Designing an antibody against a BrnT family toxin

The target is a BrnT family toxin from Spartobacteria.

Target sequence: MKFEWDGSKESGNLLKHGVDFSSVPDAFGDPRRIFIRYPGMTAQETRWQLVGFDGNGILTVRFTLRRGWVRVIGAGYWRKQKQIYEKENQLHG

Starting antibody Fv, with each chain numbered sequentially (H: marks heavy-chain residues, L: light-chain residues, and target residues have no prefix): VH: QVQLVQSGAEVKKPGSSVKVSCKASGGTLSDYIISWVRQAPGQGLEWMGGIIPSSGTTNYAQKFQGRVTITADESTSTAYMELSSLRSEDTAVYYCAREHERLAKGADIWGQGTMVTVSS VL: DIQMTQSPSTLSASVGDRVTITCRASRDIFPFLAWYQQKPGKAPKLLIYLANNLQSGVPSRFSGSGSGTEFTLTISSLQPDDFATYYCQQDLDLSLYTFGGGTKVEIK

A model of the two together, with the target as the first chain:
């Protein structure tokens, strides 16, 4: 799986959320990862969130698919998505 | 457990219409897409179209555009598929299936299937 | 349209064999692919979603893999219950679901 991102998006994300994109590939490699689609039924219109463990925590990655590449838009350790991940993987009990 | 229960088998004449129901029991249609998939004898699975019951948004496979109408009634947790201008080639088992609208998890529950026979 | 091509169309195997079924997409859809099992007279049953996520209740002898346009379903040690037809389905574009043509796994 190939990843791309705009350096200014990464810098802005680090400023806003304290997270760069270096651990994004690790989160995508989590066998328990989940994908959440946003409004838009076609592949070009679909916005995605990946929620996966990156070695540090349960990371949420906002992305689109572009010519077979994962185009990263943002990332963070967000409580709502972590709760979805835990529910879908039955980790709380 | 959530189940999708479909209406019974039908025998139809060419040129007529059929309307198949698919009722969710033990749950709701909220948060799901309901798809209709058919299978002719000895053939593979063929997607016909689907509906998001909460919004009424529909999508149809191009092959069926103009002949298929998919509707849903959230108050009864029931989806419907109507196929018009029936031909012998429409003889098939018709399935409904659900998939979560937002979580990419595949179609996890299928109805039992409804046999529709179109006799010439 | 996203076209799905399965191979082989038919596969003869014995209990205990390792079985591999291939699905190819007409464009890059990874990881948005599901695998279904269907027995005669029964509705399809979801086995795998997101290329390699095992559905709850599916035996661990089933596994999926893939990248780009190429996907595989593997049964590590075929059991009598596994003689069935298997379908792949792209799960990227919900406005145009497409299934592969199917792979029938028969007893040798």
């Amino acid at each position: 799986m190939k990843f791309e991102w705009d350096g200014s998006k990464e810098s802005g994300n680090l400023l806003k959320h304290g997270v760069d994109f270096s651990s994004v590939p690790d989160a995508f490699g989590d066998p328990r990862r989940i994908f959440i689609r946003y409004p838009g039924m076609t592949a070009q219109e679909t916005r995605w969130q990946l929620v996966g463990f990156d070695g540090n925590g349960i990371l949420t990655v906002r992305f689109t698919l572009r010519r077979g590449w994962v185009r990263v838009i943002g990332a963070g350790y967000w409580r709502k998505q972590k709760q979805i991940y835990e529910k879908e993987n039955q980790l709380h009990g | 457990q959530v189940q999708l229960v479909q209406s019974g088998a039908e025998v139809k004449k060419p040129g007529s219409s059929v309307k198949v129901s698919c009722k969710a029991s033990g749950g709701t249609l909220s948060d799901y897409i309901i798809s209709w998939v058919r299978q002719a004898p000895g053939q593979g699975l063929e997607w016909m179209g689907g509906i998001i019951p909460s919004s009424g948004t529909t999508n149809y496979a191009q092959k069926f555009q103009g002949r298929v109408t998919i509707t849903a009634d959230e108050s009864t947790s029931t989806a419907y598929m109507e196929l018009s201008s029936l031909r012998s080639e429409d003889t098939a088992v018709y399935y409904c299936a659900r998939e979560h609208e937002r979580l990419a998890k595949g179609a996890d529950i299928w109805g039992q299937g409804t046999m529709v026979t179109v006799s010439s | 349209d996203i076209q799905m091509t399965q191979s082989p169309s038919t596969l003869s195997a014995s209990v205990g064999d390792r079985v591999t079924i291939t699905c190819r997409a007409s464009r890059d859809i990874f990881p948005f692919l599901a695998w279904y099992q269907q027995k005669p007279g029964k509705a399809p049953k979801l086995l795998i979603y997101l290329a390699n996520n095992l559905q709850s209740g599916v035996p661990s002898r089933f596994s999926g893999s893939g990248s780009g346009t190429e996907f595989t379903l593997t049964i590590s040690s075929l059991q009598p219950d596994d003689f069935a037809t298997y379908y792949c389905q792209q799960d990227l574009d919900l406005s145009l679901y497409t299934f592969g043509g199917g792979t029938k796994v028969e007893i040798k």

All structures and effects on binding here are a model's predictions, not measurements.

1. Good or bad for predicted binding: L:leucine 92 to phenylalanine? Neither, and the starting design remains the running best. In CDR-L3, the leucine rests against Trp48, whereas the ring reaches Leu65 instead. L:Phe30 picks up Leu65 and Val70, but L:Asp91 loses its salt bridge and backbone hydrogen bond to Arg37. The hydrophobic gains may simply offset the polar losses.

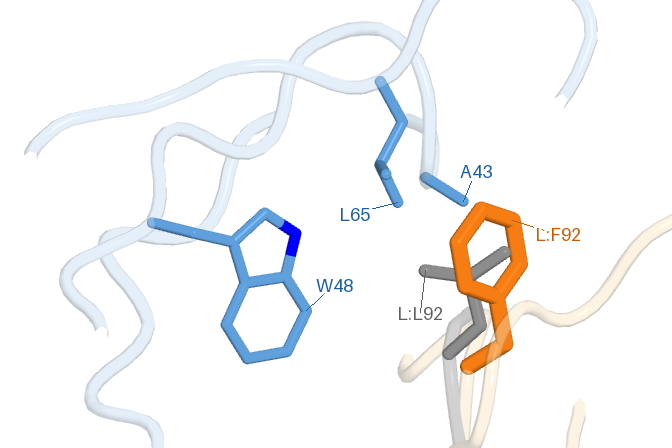
L:leucine 92 to phenylalanine beside Ala43, Trp48 and Leu65, with the old side chain gray, the new one orange and target residues blue. Throughout, dashed lines are the polar contacts of just the one model drawn; the discussion ignores those that don't recur across predictions.

2. Are H:leucine 103 to phenylalanine, L:phenylalanine 30 to isoleucine, L:leucine 92 to alanine and L:leucine 94 to arginine likely to hurt the interaction? Yes, they likely hurt it badly, and the set is dropped. H:Phe103 adds Ile34 and Ile84 to the leucine's partners, Ile36 and Glu88, and L:Ile30 extends from Met1 to Leu65 and Val70. However, L:Ala92 hardly reaches Trp48, L:Arg94 puts a positive charge beside Arg37, and L:Asp91 loses its bonds to that arginine. Charge repulsion is a plausible culprit, though no replacement is tested alone here.

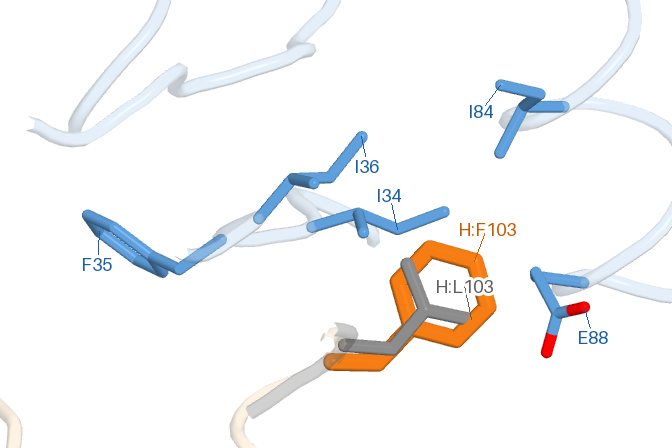
H:leucine 103 to phenylalanine, with Ile34, Phe35, Ile36, Ile84 and Glu88.

3. Can you tell me if L:arginine 27 to tyrosine, L:leucine 50 to asparagine, L:asparagine 53 to aspartate and L:leucine 92 to lysine compromise binding? Yes, predicted binding suffers, so none is kept. Position 27 has no lasting target contact either way. In CDR-L2, L:Asp53 turns a hydrogen bond with Arg33 into a salt bridge, while L:Asn50 keeps Phe35 but loses the backbone bond to Arg33. L:Lys92 trades Trp48 for Leu65, and the L:Asp91 salt bridge disappears. A lysine may be poorly suited to these hydrophobic surroundings.

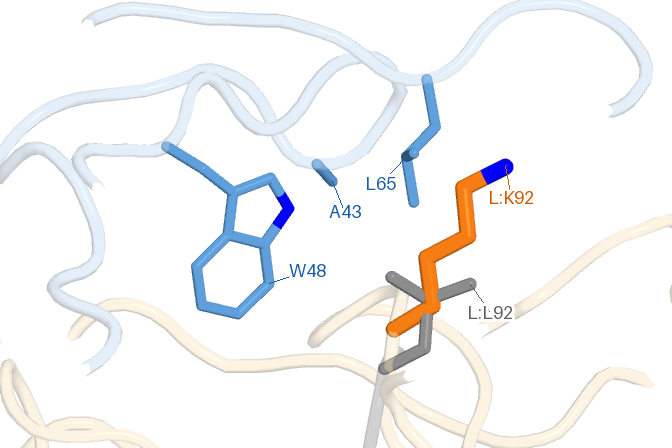
L:leucine 92 to lysine, with Ala43, Trp48 and Leu65.

4. Are L:leucine 92 to phenylalanine and L:leucine 94 to alanine likely to strengthen binding? Yes, likely, and this becomes the running best. The ring now touches both Trp48 and Leu65, while the alanine only grazes Met41 and Arg37, against which the leucine lay. H:Ile33 and H:Ile52 meet the target loop at Gly40 and Met41, although L:Leu50 and L:Asn52 lose hydrogen bonds to Arg33. Since the phenylalanine alone was neutral, the alanine seems to matter, by itself or in partnership, perhaps by making room for that loop.

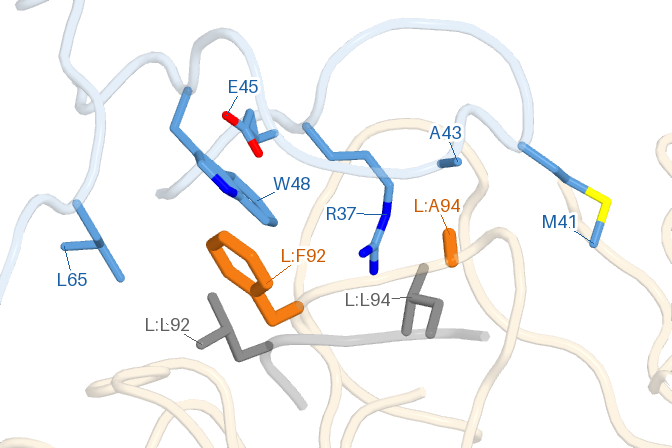
L:leucine 92 to phenylalanine and L:leucine 94 to alanine, with Arg37, Met41, Trp48 and Leu65.

5. Good or bad for predicted binding: H:alanine 104 to valine? Good, and it joins the running best. This CDR-H3 residue keeps its backbone hydrogen bond with Phe35 and its contact with Trp48, and now also presses against Phe35. Valine favors an extended backbone and offers more hydrophobic surface, which probably suits pairing with this aromatic strand. The antibody also shifts: H:Arg102 settles against Tyr38, L:Phe30 gains Leu65 and Gly68, and the heavy-chain contacts with Gly40 and Met41 lapse.

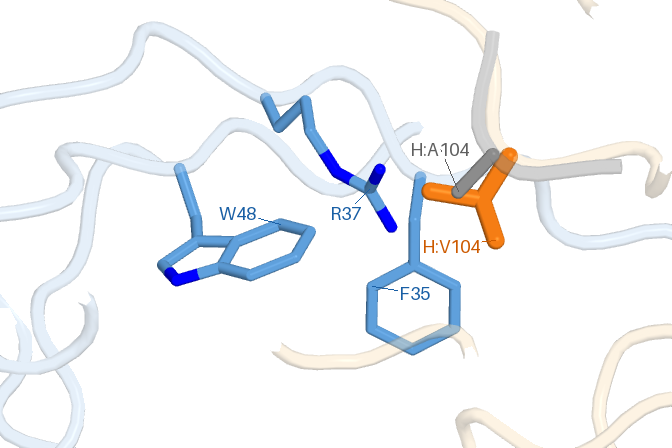
H:alanine 104 to valine, with Phe35, Arg37 and Trp48.

6. Could you let me know whether L:phenylalanine 32 to glutamate is likely to hurt the interaction? Yes, it likely hurts it severely, and the phenylalanine stays. Its ring in CDR-L1 lies against Phe35 and Trp48; with glutamate, the model cannot place the antibody reliably. Exchanging an aromatic ring for a charge at this hydrophobic patch presumably removes an anchor.

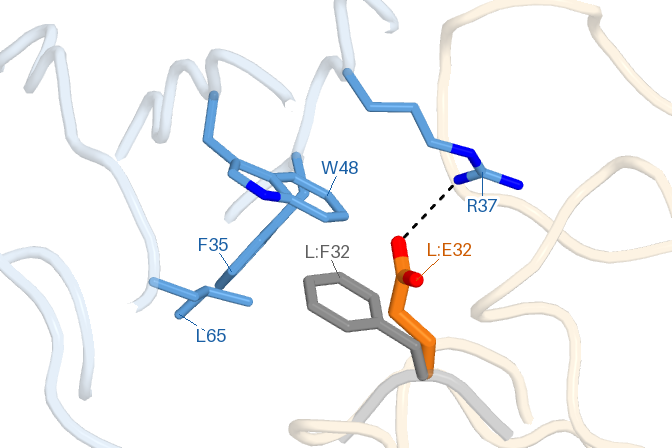
L:phenylalanine 32 to glutamate, with Phe35, Arg37, Trp48 and Leu65.

7. Do H:glutamate 101 to histidine, H:leucine 103 to threonine, L:phenylalanine 30 to leucine and L:phenylalanine 32 to valine compromise binding? Yes, modelled binding weakens, and the running best stands. Position 101 only brushes Arg37 in either form. H:Thr103 loses Ile36, and L:Val32 loses Phe35. L:Leu30 keeps Leu65 but exchanges Met1 and Gly68 for Trp48 and Phe63. The smaller side chains may cover the target's strand less well, though the blame cannot be divided.

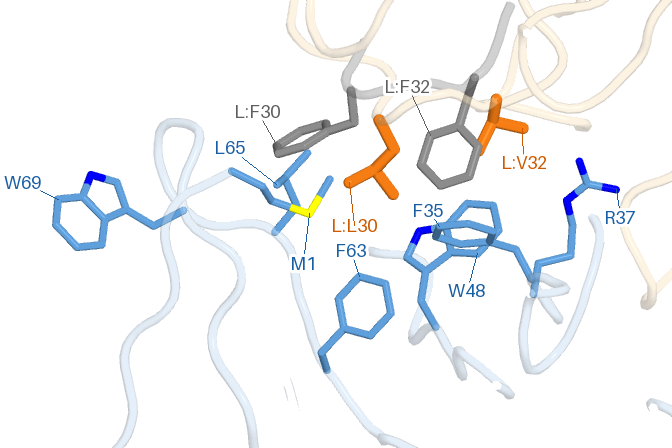
L:phenylalanine 30 to leucine and L:phenylalanine 32 to valine, with Met1, Phe35, Trp48, Phe63 and Leu65.

8. Are H:leucine 103 to isoleucine and L:leucine 50 to lysine likely to strengthen binding? No, they probably weaken it, and both are discarded. The isoleucine retains Glu88 but misses Ile36, perhaps because it branches closer to the backbone. The lysine stays against Phe35 and adds a hydrogen bond to the backbone of Arg33. Meanwhile, L:Asn53 loses its bond to Arg33 and L:Asp91 its salt bridge. Either replacement could be responsible.

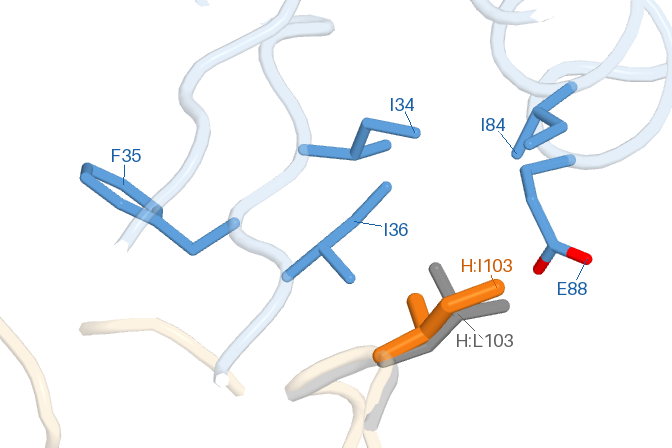
H:leucine 103 to isoleucine, with Ile34, Phe35, Ile36, Ile84 and Glu88.

9. Good or bad for predicted binding: L:phenylalanine 32 to tyrosine with L:leucine 50 to phenylalanine? Very bad, so neither is carried forward. Both original residues touch Phe35, and L:Phe32 also touches Trp48. The variant has no dependable modelled arrangement, leaving no new contacts to inspect. An added hydroxyl and a bulkier neighbor might crowd the same patch.

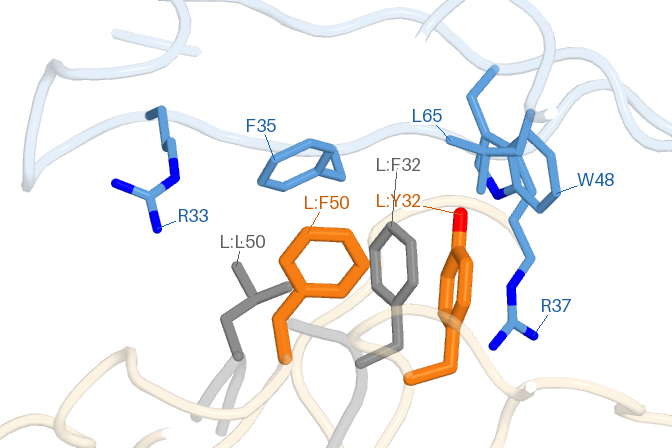
L:phenylalanine 32 to tyrosine and L:leucine 50 to phenylalanine, with Arg33, Phe35 and Trp48.

10. Would you expect H:glutamate 101 to serine, H:arginine 102 to proline, L:leucine 50 to tryptophan and L:aspartate 91 to alanine to hurt the interaction? Yes, a large loss is predicted, and the set is dropped. The serine loses a faint contact with Arg37. The proline keeps the backbone bond to Arg37 but gives up Tyr38. The tryptophan adds Ile34 alongside Phe35, and the alanine cannot form a salt bridge. H:Leu103 also loses Ile36, and H:Val104 loses both its backbone bond and side-chain contact with Phe35. Proline's rigidity or tryptophan's bulk may be disrupting the strand pairing.

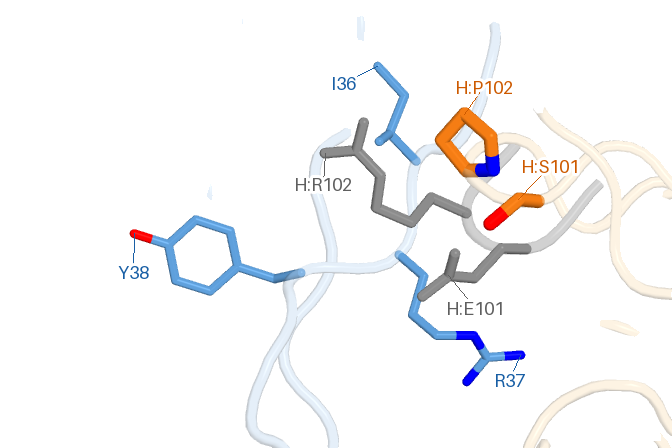
H:arginine 102 to proline and H:glutamate 101 to serine, with Ile36, Arg37 and Tyr38.

11. Can you tell me if L:asparagine 53 to threonine compromises binding? No, predicted binding is about the same, and the running best is unchanged. The asparagine's hydrogen bond to Arg33 gives way to glancing contacts with Pro31 and Arg33, suggesting that this bond contributes little.

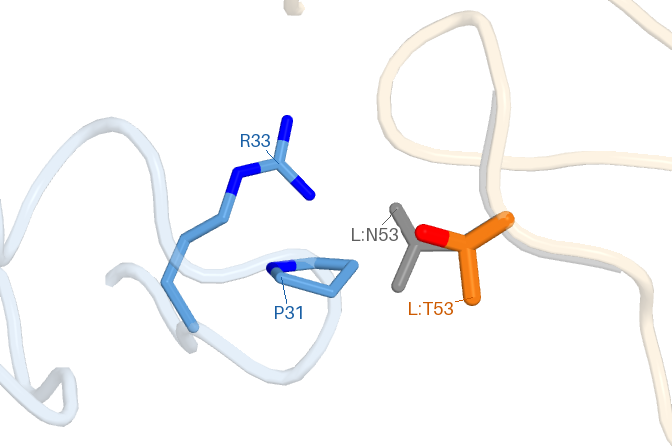
L:asparagine 53 to threonine, with Pro31 and Arg33.

12. Is L:aspartate 91 to glutamate likely to strengthen binding? No, it is probably neutral, and the aspartate stays. The longer acid keeps the backbone hydrogen bond to Arg37 but loses the salt bridge. That bridge therefore seems dispensable here, and its loss is unlikely to explain the earlier setbacks by itself.

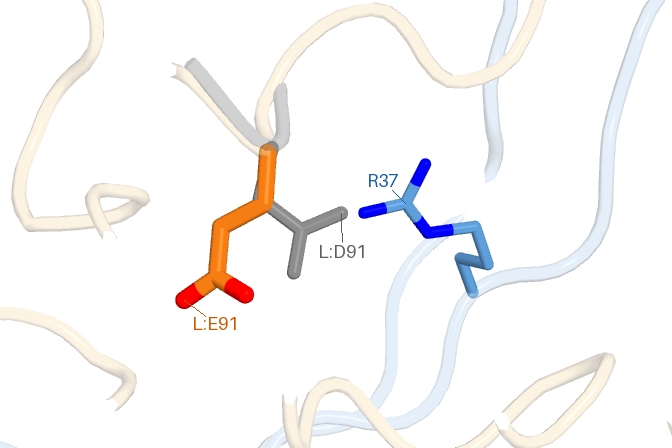
L:aspartate 91 to glutamate, with Arg37.

13. Good or bad for predicted binding: L:phenylalanine 30 to isoleucine? Bad, so the ring is retained. Phenylalanine spans Met1, Leu65 and Gly68, while isoleucine reaches only Leu65. L:Pro31 also loses Met1 and H:Arg102 its close fit against Tyr38, though H:Val104 gains Arg37. Hydrophobicity alone seems insufficient here; the ring's breadth probably matters.

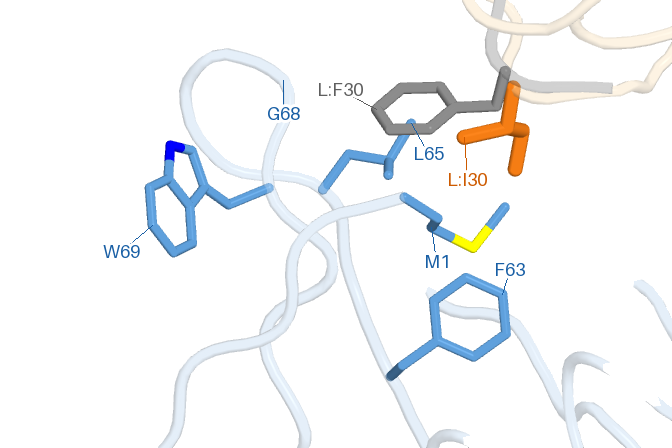
L:phenylalanine 30 to isoleucine, with Met1, Phe63, Leu65 and Gly68.

14. Could you let me know whether H:leucine 103 to isoleucine and L:phenylalanine 92 to tryptophan are likely to hurt the interaction? Yes, they likely do, and neither is kept. The isoleucine again misses Ile36. The tryptophan holds Leu65 but loses Ala43, while L:Phe30 trades Gly68 for Val70. The repeated loss of Ile36 casts suspicion on the isoleucine, but it is never tested alone.

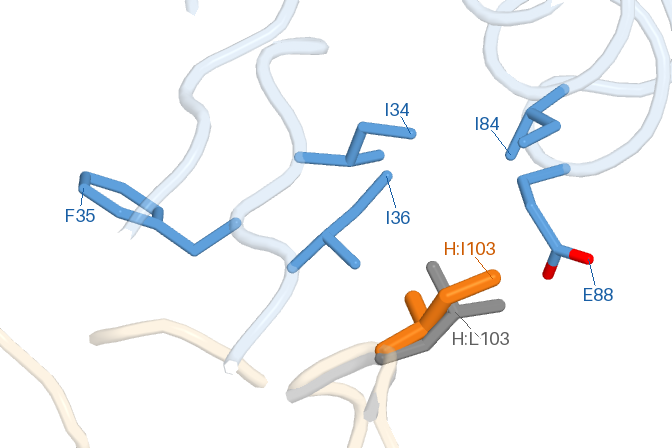
H:leucine 103 to isoleucine, with Ile34, Phe35, Ile36, Ile84 and Glu88.

15. Do H:isoleucine 34 to valine, H:arginine 102 to leucine, L:proline 31 to isoleucine and L:asparagine 53 to threonine compromise binding? They don't; they are predicted to strengthen it, and all enter the running best. Heavy-chain position 34 has no stable target contact before or after. H:Leu102 preserves the backbone bond with Arg37 and moves from Tyr38 to Pro39, a reasonable partner for a hydrophobic side chain. L:Ile31 keeps Phe35 but leaves Met1, and L:Thr53, neutral alone, here maintains the hydrogen bond to Arg33. L:Phe30 loses Gly68, while H:Ile33 and H:Ile52 return to the Gly40–Met41 loop. Closer engagement of that loop may help, but no single replacement can claim the credit.

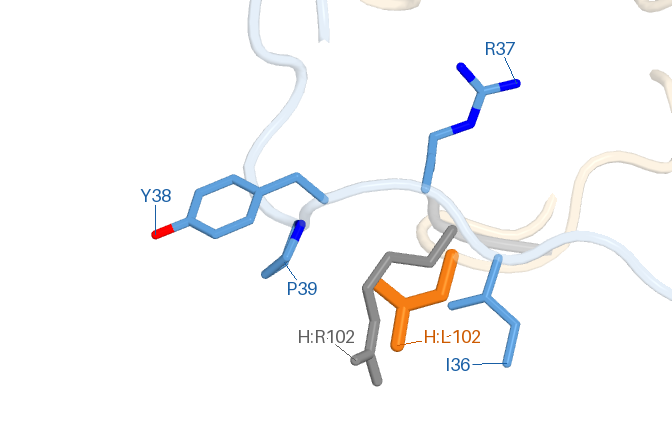
H:arginine 102 to leucine, with Ile36, Arg37, Tyr38 and Pro39.

The design from trial 15 is the best overall, with a confidently modelled interface and far better predicted binding than the start. It combines the replacements from trials 4, 5 and 15.

Final sequence: VH: QVQLVQSGAEVKKPGSSVKVSCKASGGTLSDYIVSWVRQAPGQGLEWMGGIIPSSGTTNYAQKFQGRVTITADESTSTAYMELSSLRSEDTAVYYCAREHELLVKGADIWGQGTMVTVSS VL: DIQMTQSPSTLSASVGDRVTITCRASRDIFIFLAWYQQKPGKAPKLLIYLANTLQSGVPSRFSGSGSGTEFTLTISSLQPDDFATYYCQQDFDASLYTFGGGTKVEIK

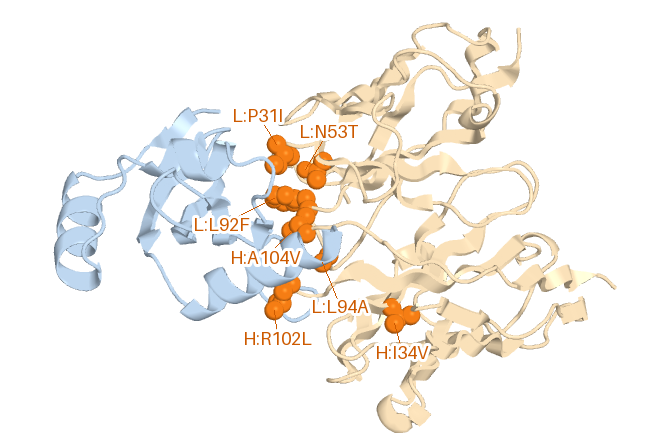
The final complex, with the target pale blue, the binder pale orange and side chains that differ from the start as orange spheres.

The predictions favor a binder whose CDR-H3 backbone pairs with the target at Phe35 and Arg37. Valine suits H:104, and leucine at H:103 reaches both Ile36 and Glu88. Phenylalanines at L:30, L:32 and L:92 cover the hydrophobic surface around Phe35, Trp48 and Leu65. A small residue at L:94 and leucine at H:102 belong to improved combinations that engage the Pro39–Met41 loop. Salt bridges from H:Glu99 to Arg37 and H:Lys105 to Glu88 appear in both the starting and final designs, though neither is tested, while L:53 and L:91 tolerate conservative replacements.

The clearest things to avoid are a negative charge at L:32 and isoleucine in place of the ring at L:30. With less certainty, because they were tried only in combinations, the predictions also disfavor positive charges at L:92 or L:94, proline at H:102, and replacing the leucines at H:103 or L:50.